The target was the JAMM-motif proteasome lid subunit RPN8/RPN11 from Cohnella, possibly a single domain of it: MRHSPEVQMTEQLLRALIEGCREAIPLEACGVLLGASDDAVLAVHDAVFIPNAAAAPEASFAFEPSAWIAAAFAAQKSRRLVVGFFHSHPASPPLPSDRDLRGWDGFGCHLIIGFRPSEAVRAYKANDDGTWEGLRLSLL

The starting binder was a 113-residue nanobody: QVQLQESGGGLVQAGGSLRLSCAASGNTKILLVMGWYRQAPGKEREFVAAILRDGSAKYADSVKGRFTISRDNAKNTVYLQMNSLKPEDTAVYYCASPSPDYWGQGTQVTVSS

Here is the predicted structure of the unmutated complex.
């Protein structure tokens, strides 16, 4: 069994992420996480919102393809690595849905920002069997 | 790690076609976006095209309608079909993945007038 990394980010970044997701309500917000990682720590340094192009954006997300490609190449130019992804649940807790489980290829970590019954953030990784495992999230 | 290997470059007359291939080997599951850049002598490297695993693609304006990017996920290979080639398409073409940051060695495309 592999060691699960701890996810680290500043409180300031987490607030900005939550506020950006709040601005999208009632739609799901989504995007990419930039940073660095090793076996013990996945450090999130920035988050880039990608327009949600899902057919039913109140209950699902899909990255708009041109914006996703642009964000990936912009990260390369700034020598920042994509370390994961995020999306929000405007009307539910930060727990993965069946749709979420199908939509992630398992790269990096995934943050879910939930707003009901109160706002909360959970971090996940994908296991080899396709299940999601919760990760410790530490604020710096 | 991942290695990217381009092939398919060469000399072609204006109006002709070439197909470039980029074969990826190693831990290719981490290659989320793959694409092509090119660099002409004395110019900066420029974006040509990129493709996601689901086949969604983006092109530079200068190649739209003439170039088509595609991928075969089973073979871990990305293709660039270049039609209606012009002398200004002459460059070294690089296969790249910006996340993670991997580059091939480049393949020369020369379009004669």
């Amino acid at each position: 069994m592999r060691h699960s990394p701890e996810v680290q980010m500043t409180e300031q970044l987490l607030r900005a992420l939550i506020e950006g997701c709040r601005e999208a309500i009632p739609l799901e917000a989504c995007g990419v996480l930039l940073g660095a990682s090793d076996d013990a720590v996945l450090a999130v340094h920035d988050a880039v919102f990608i327009p949600n192009a899902a057919a039913a954006p109140e209950a699902s997300f899909a990255f708009e393809p041109s914006a996703w490609i642009a964000a990936a190449f912009a990260a390369q130019k700034s020598r920042r690595l994509v370390v994961g992804f995020f999306h929000s649940h405007p009307a539910s807790p930060p727990l993965p849905s069946d749709r979420d489980l199908r939509g992630w290829d398992g790269f990096g970590c995934h943050l879910i920002i939930g707003f009901r019954p109160s706002e909360a953030v959970r971090a996940y990784k994908a296991n080899d069997d396709g299940t999601w495992e919760g990760l410790r999230l530490s604020l710096l | 790690q991942v290695q990217l290997q381009e092939s398919g470059g060469g000399l072609v007359q204006a109006g002709g076609s070439l197909r470039l291939s980029c074969a990826a080997s190693g831990n290719t599951k981490i290659l989320l976006v793959m694409g092509w850049y090119r660099q002409a002598p004395g110019k900066e490297r420029e974006f040509v095209a990129a493709i996601l695993r689901d086949g969604s693609a983006k092109y530079a304006d200068s190649v739209k309608g003439r170039f088509t990017i595609s991928r075969d996920n089973a073979k871990n290979t990305v293709y660039l079909q270049m039609n209606s080639l012009k002398p200004e398409d002459t460059a070294v073409y690089y296969c790249a993945s910006p996340s993670p940051d991997y580059w091939g060695q480049g393949t020369q495309v020369t379009v004669s007038s």

The site comprised a target helix bearing Pro65, Trp68, Ile69, Ala72, Phe73 and Gln76, the strand residue Phe85, and loops carrying Leu81, Val82 and Asp105 through Phe107. The nanobody met this largely hydrophobic surface with its three binding loops (CDR1 to CDR3) and its framework residues Tyr37 and Phe47. Numbering is sequential along each chain and follows no antibody scheme. All structures and binding effects here were computed, not measured. Each candidate was built on the best design so far, the baseline.

The first candidate paired Ile30Leu in CDR1 with Ala50Asn in CDR2, and the modelled interaction became far weaker. No reliable bound arrangement emerged. Ile30 had rested on target Phe107, and Ala50 on target Ile69 and Phe73. A polar amide may have suited the latter patch poorly, although neither swap was tested alone.

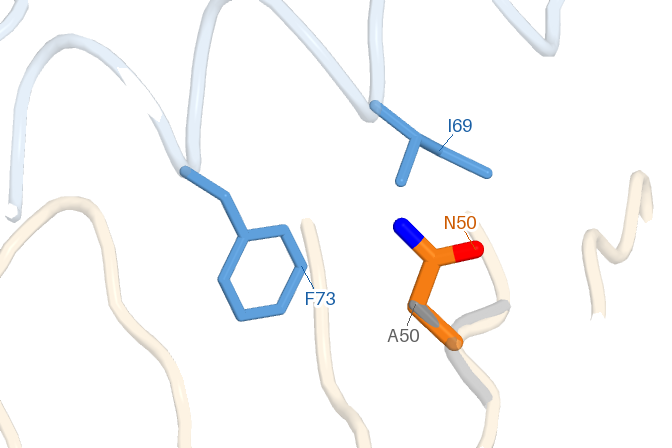
Ala50Asn overlaid on the earlier pose near target Ile69 and Phe73, with the old side chain gray, the new one orange and target residues blue. Here and below, any dashes link polar atoms that lie close in one sampled model; only those that persist from model to model count as bonds in the text.

Leu32His, Ala50Asn and the CDR3 swap Asp101Leu together underperformed badly in silico, again leaving the binding mode uncertain. Leu32 had lain against target Trp68, Phe85 and Phe107, while Asp101 had made a hydrogen bond to target Gln76 that a leucine side chain could not supply. The recurrence of Ala50Asn made it a suspect without proving its role.

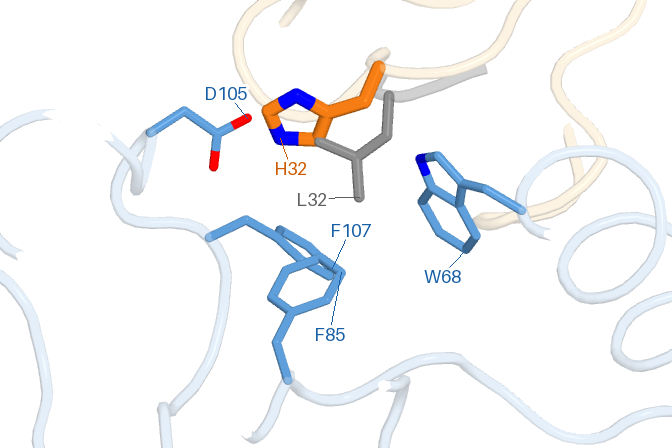
Leu32His overlaid on the earlier pose, with target Trp68, Phe85, Asp105 and Phe107.

The combination of Val33Met, Ala50Tyr and Ala57Val was predicted to be strongly deleterious, and the nanobody could not be placed with confidence. In CDR1, Val33 had contacted target Trp68 and Phe73, whereas Ala57 in CDR2 had only grazed target Ile69. Enlarging positions 33 and 50 together may have crowded the helix.

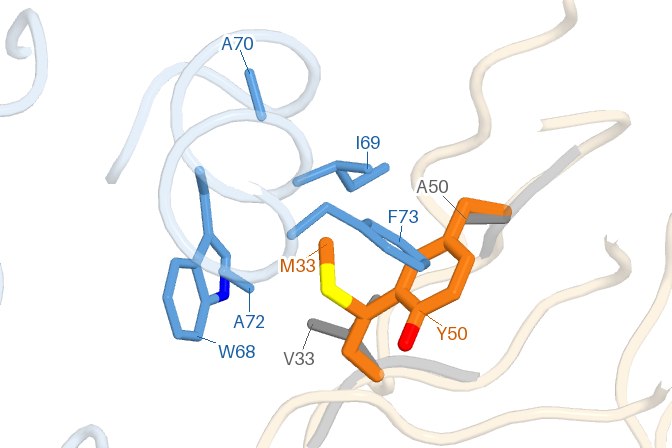
Val33Met and Ala50Tyr overlaid on the earlier pose, with target Trp68, Ile69 and Phe73.

With Val33Ile and Ser99Pro, the modelled interaction grew stronger, and this candidate became the baseline. Ile33 kept valine's contacts and added target Ile69. In CDR3, Ser99 had met only target Val82, but proline also reached Trp68 and Phe107. Elsewhere, binder Arg53 gained a salt bridge to target Asp105. Modest additions of nonpolar surface plausibly improved the fit, though the credit could not be divided.

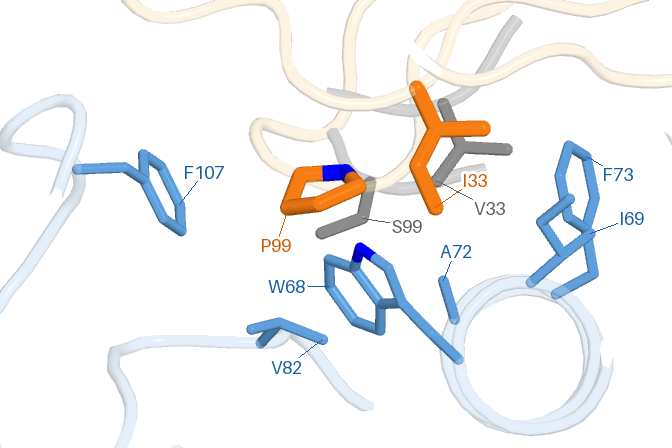
Val33Ile and Ser99Pro with target Trp68, Ile69, Phe73, Val82 and Phe107.

A candidate carrying Leu32Val and Asp101Glu underperformed the new baseline in silico. Leu32 had spanned target Trp68, Phe85, Asp105 and Phe107, of which the shorter valine retained only Trp68. Glu101 lay against target Gln76 but lacked aspartate's hydrogen bond to it and its contact with Leu81. Either set of losses could have mattered.

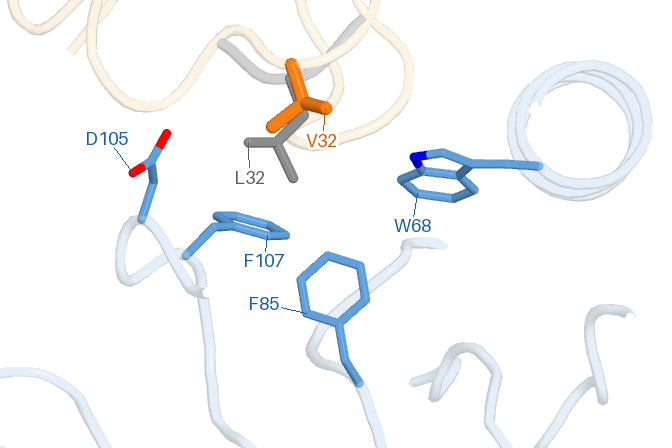
Leu32Val with target Trp68, Phe85, Asp105 and Phe107.

The single CDR3 swap Pro100Val weakened the modelled interaction. Proline had sat against target Phe107, whereas valine merely brushed Gln76. Binder Leu32 also lost target Trp68, and binder Tyr37 and Asp101 lost hydrogen bonds to target Gln76. Such scattered effects suggested that the rigid proline ring helped position the loop and its neighbours.

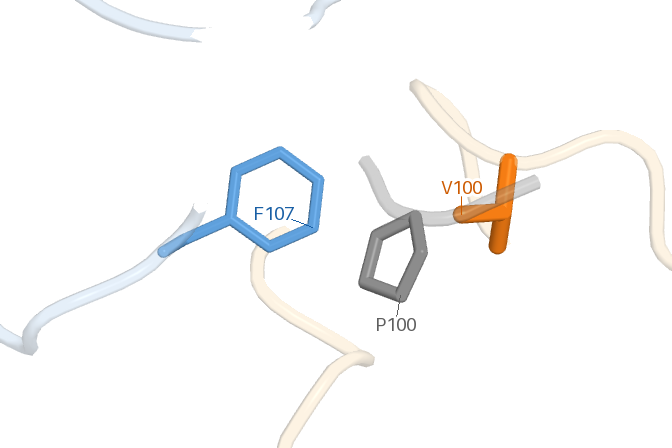
Pro100Val with target Phe107.

Ile30Tyr, Pro98Gln and Asp101Asn were jointly predicted to be beneficial, and all three were carried forward. Ile30 had by then only skimmed target Phe107, but the broad tyrosine ring covered Asp105, Gly106 and Phe107. In CDR3, Gln98 kept target Gln76 while giving up proline's contacts with Ala72 and Phe73, and Asn101 kept target Leu81 without the hydrogen bond to Gln76. Binder Leu32 lost target Trp68. The contacts thus pointed to Tyr30, though no candidate isolated it.

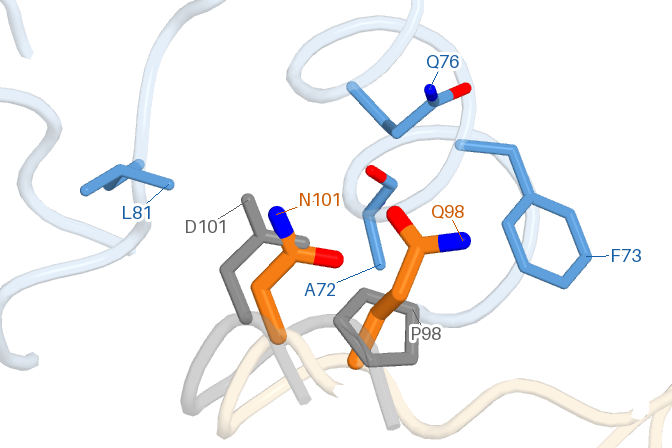
Pro98Gln and Asp101Asn with target Ala72, Phe73, Gln76 and Leu81.

Next came Tyr30Asn, Leu32Tyr and Pro100Ile, which gave a weaker modelled interaction. Asn30 retained only target Phe107, which Ile100 touched as proline had, and binder Pro99 lost target Trp68. These changes apparently outweighed the gains of Tyr32, which added target Trp68 and Phe107 and a hydrogen bond to Asp105.

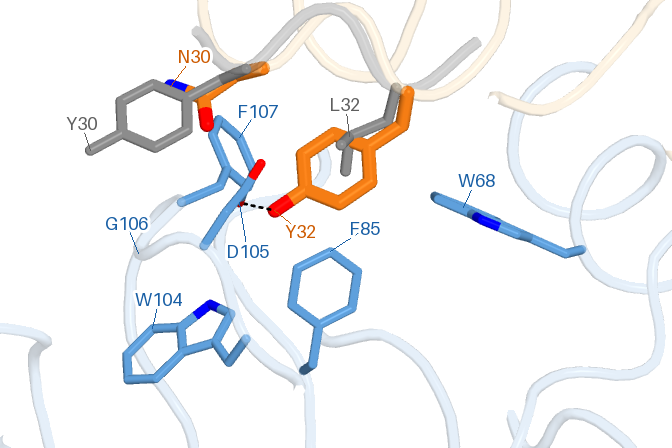
Leu32Tyr and Tyr30Asn with target Trp68, Phe85, Asp105, Gly106 and Phe107.

On its own, Pro99Lys was predicted to be highly deleterious, yielding no dependable complex. Proline had nestled among target Trp68, Val82 and Phe107, a nonpolar setting that probably offered a long, charged side chain little compensation for shedding its water.

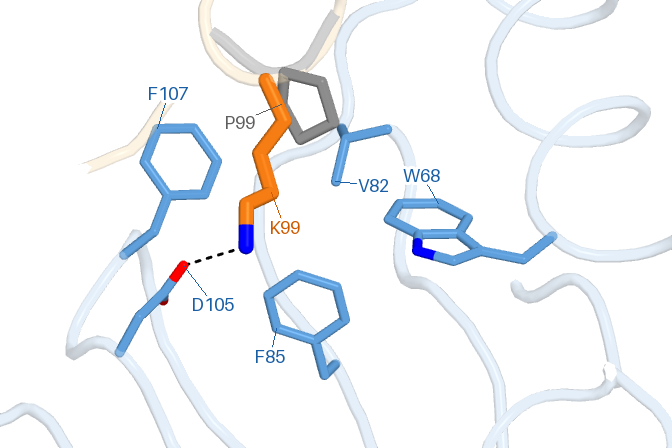
Pro99Lys with target Trp68, Val82, Phe85, Asp105 and Phe107.

Taken together, Lys29Arg, Pro99Val and Asn101Asp were predicted to be roughly neutral, so the baseline stood. Val99 preserved proline's contacts, suggesting that another compact nonpolar residue could serve there. In CDR1, position 29 traded a glancing contact with target Asp105 for a salt bridge to target Asp128, while Asp101 left target Leu81 and scarcely reached Gln76. Opposing effects may have cancelled.

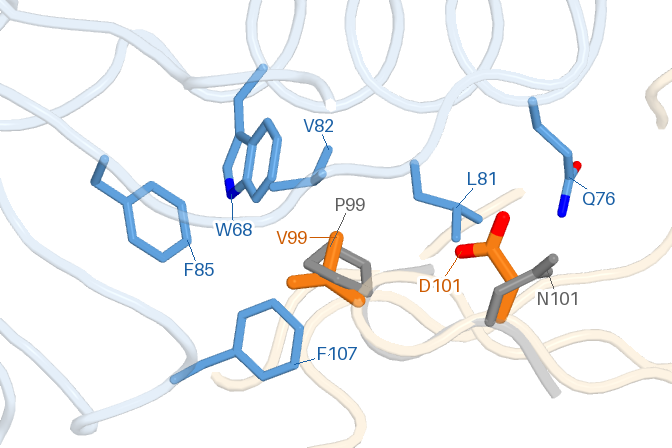
Pro99Val and Asn101Asp with target Trp68, Gln76, Leu81, Val82 and Phe107.

The candidate with Gln98Gly, Pro99Tyr and Pro100Val underperformed by a wide margin in silico. Tyr99 kept proline's partners and added a hydrogen bond to target Asp105, and Val100 still met target Phe107. However, Gly98 gave up target Gln76 for marginal contacts with Ala72 and Phe73, and binder Leu32 lost target Asp105. The contacts hardly explained so large a drop; removing two prolines while adding a glycine may have loosened CDR3.

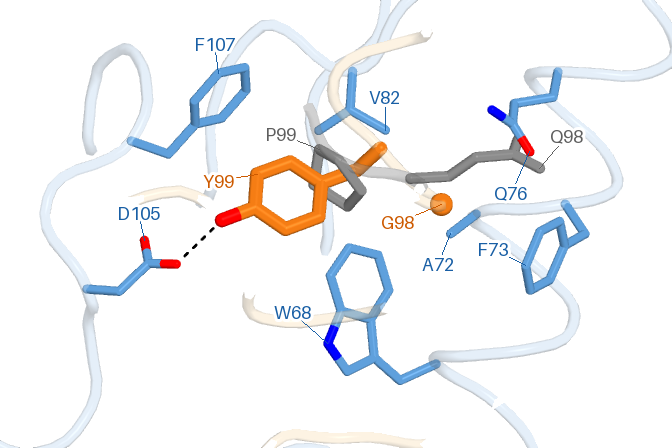
Pro99Tyr and Gln98Gly with target Trp68, Gln76, Val82, Asp105 and Phe107.

Three aromatic swaps, Leu32Tyr, Ile33Phe and Pro100Tyr, made the modelled interaction much weaker. Tyr32 again gained contacts and a hydrogen bond to target Asp105, and Tyr100 stayed on target Phe107. But Phe33 exchanged target Trp68 and Ile69 for Ala72, and binder Pro99 again lost target Trp68. The added bulk may have prevented close seating on the helix.

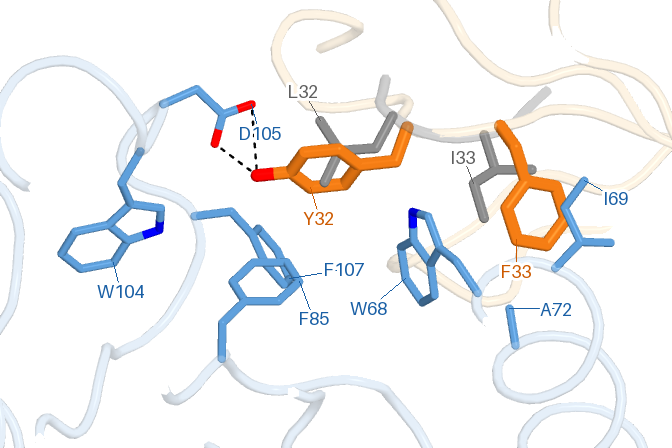
Leu32Tyr and Ile33Phe with target Trp68, Ile69, Ala72, Phe85 and Asp105.

For Tyr30Ile, Pro99Arg and Pro100Val, the prediction was severely deleterious, with no convincing bound orientation. All three original residues had touched target Phe107. Arginine echoed the earlier lysine at position 99, and Pro100Val had already underperformed alone, so several penalties probably coincided.

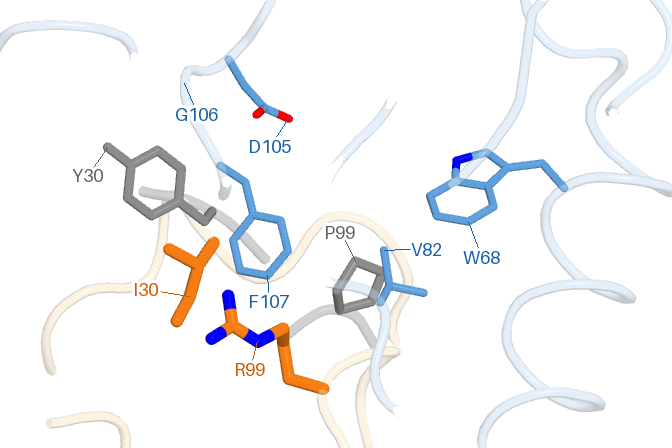
Pro99Arg and Tyr30Ile overlaid on the earlier pose, with target Trp68, Val82, Asp105 and Phe107.

Leu32Thr alone outperformed the baseline in silico and was adopted. Leucine had leaned on target Phe85 and Asp105; threonine instead met Trp68 and formed a hydrogen bond to Asp105. Its methyl and hydroxyl groups seemed to suit this boundary between aromatic and acidic residues, offering a bond that valine could not make without the bulk that tyrosine brought.

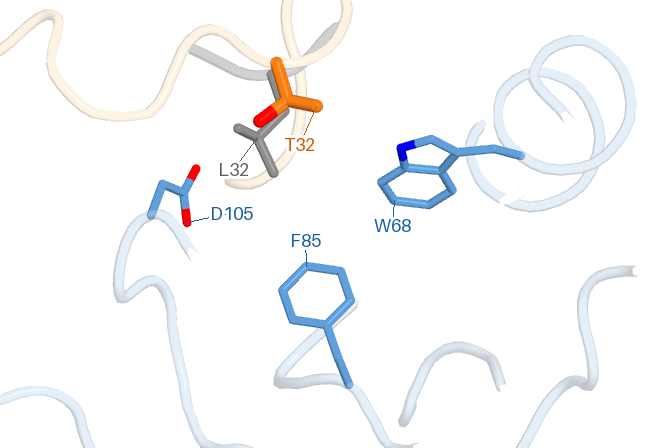
Leu32Thr with target Trp68, Phe85 and Asp105.

In CDR2, Leu52Ala left the modelled interaction far weaker. Leucine had covered target Pro65, Trp68 and Ile69, whereas alanine reached only Ile69. Binder Thr32 also lost target Trp68 and its hydrogen bond to Asp105, and binder Ser56 lost target Pro65, suggesting that Leu52 braced the surrounding interface.

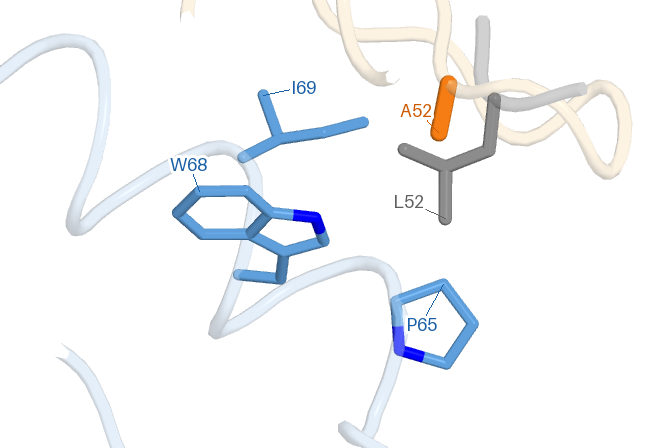
Leu52Ala with target Pro65, Trp68 and Ile69.

The best design overall carried Ile30Tyr, Leu32Thr, Val33Ile, Pro98Gln, Ser99Pro and Asp101Asn. It far outperformed the starting nanobody in silico and had a confidently predicted interface. Its sequence was: QVQLQESGGGLVQAGGSLRLSCAASGNTKYLTIMGWYRQAPGKEREFVAAILRDGSAKYADSVKGRFTISRDNAKNTVYLQMNSLKPEDTAVYYCASQPPNYWGQGTQVTVSS

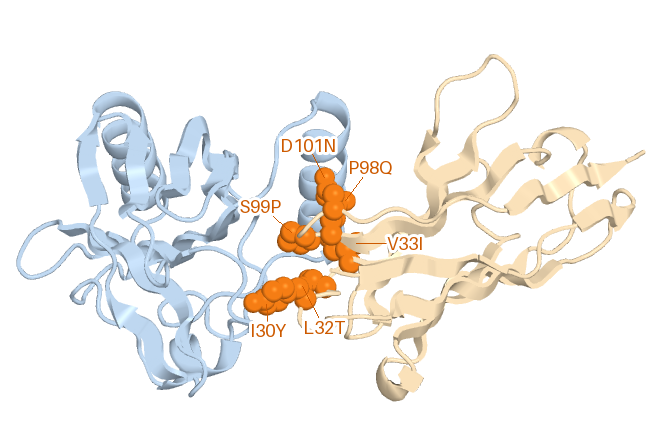
The whole final complex, with the target pale blue, the binder pale orange and side chains that differ from the start as orange spheres.

The predictions favored a binder that covered the target's Trp68, Ile69 and Phe73 with closely fitted hydrophobic side chains: leucine at 52, isoleucine at 33, a small alanine at 50, and the framework aromatics Tyr37 and Phe47. Around target Phe107, they favored tyrosine at binder position 30, proline or perhaps valine at 99, and proline at 100. A small hydroxyl-bearing residue at 32 linked target Trp68 and Asp105. In the final model, binder Lys58 and Gln98 added hydrogen bonds to target Ser66 and the Ala72 backbone, respectively.

Single swaps argued against shortening Leu52, placing a positive charge at 99 or exchanging Pro100 for valine. Combined swaps argued, less directly, against polar or bulky residues at 50, large rings at 32 and 33, and a more flexible CDR3. Extra contacts were not enough by themselves, and the predictions favored adding them while preserving the close fit against the helix.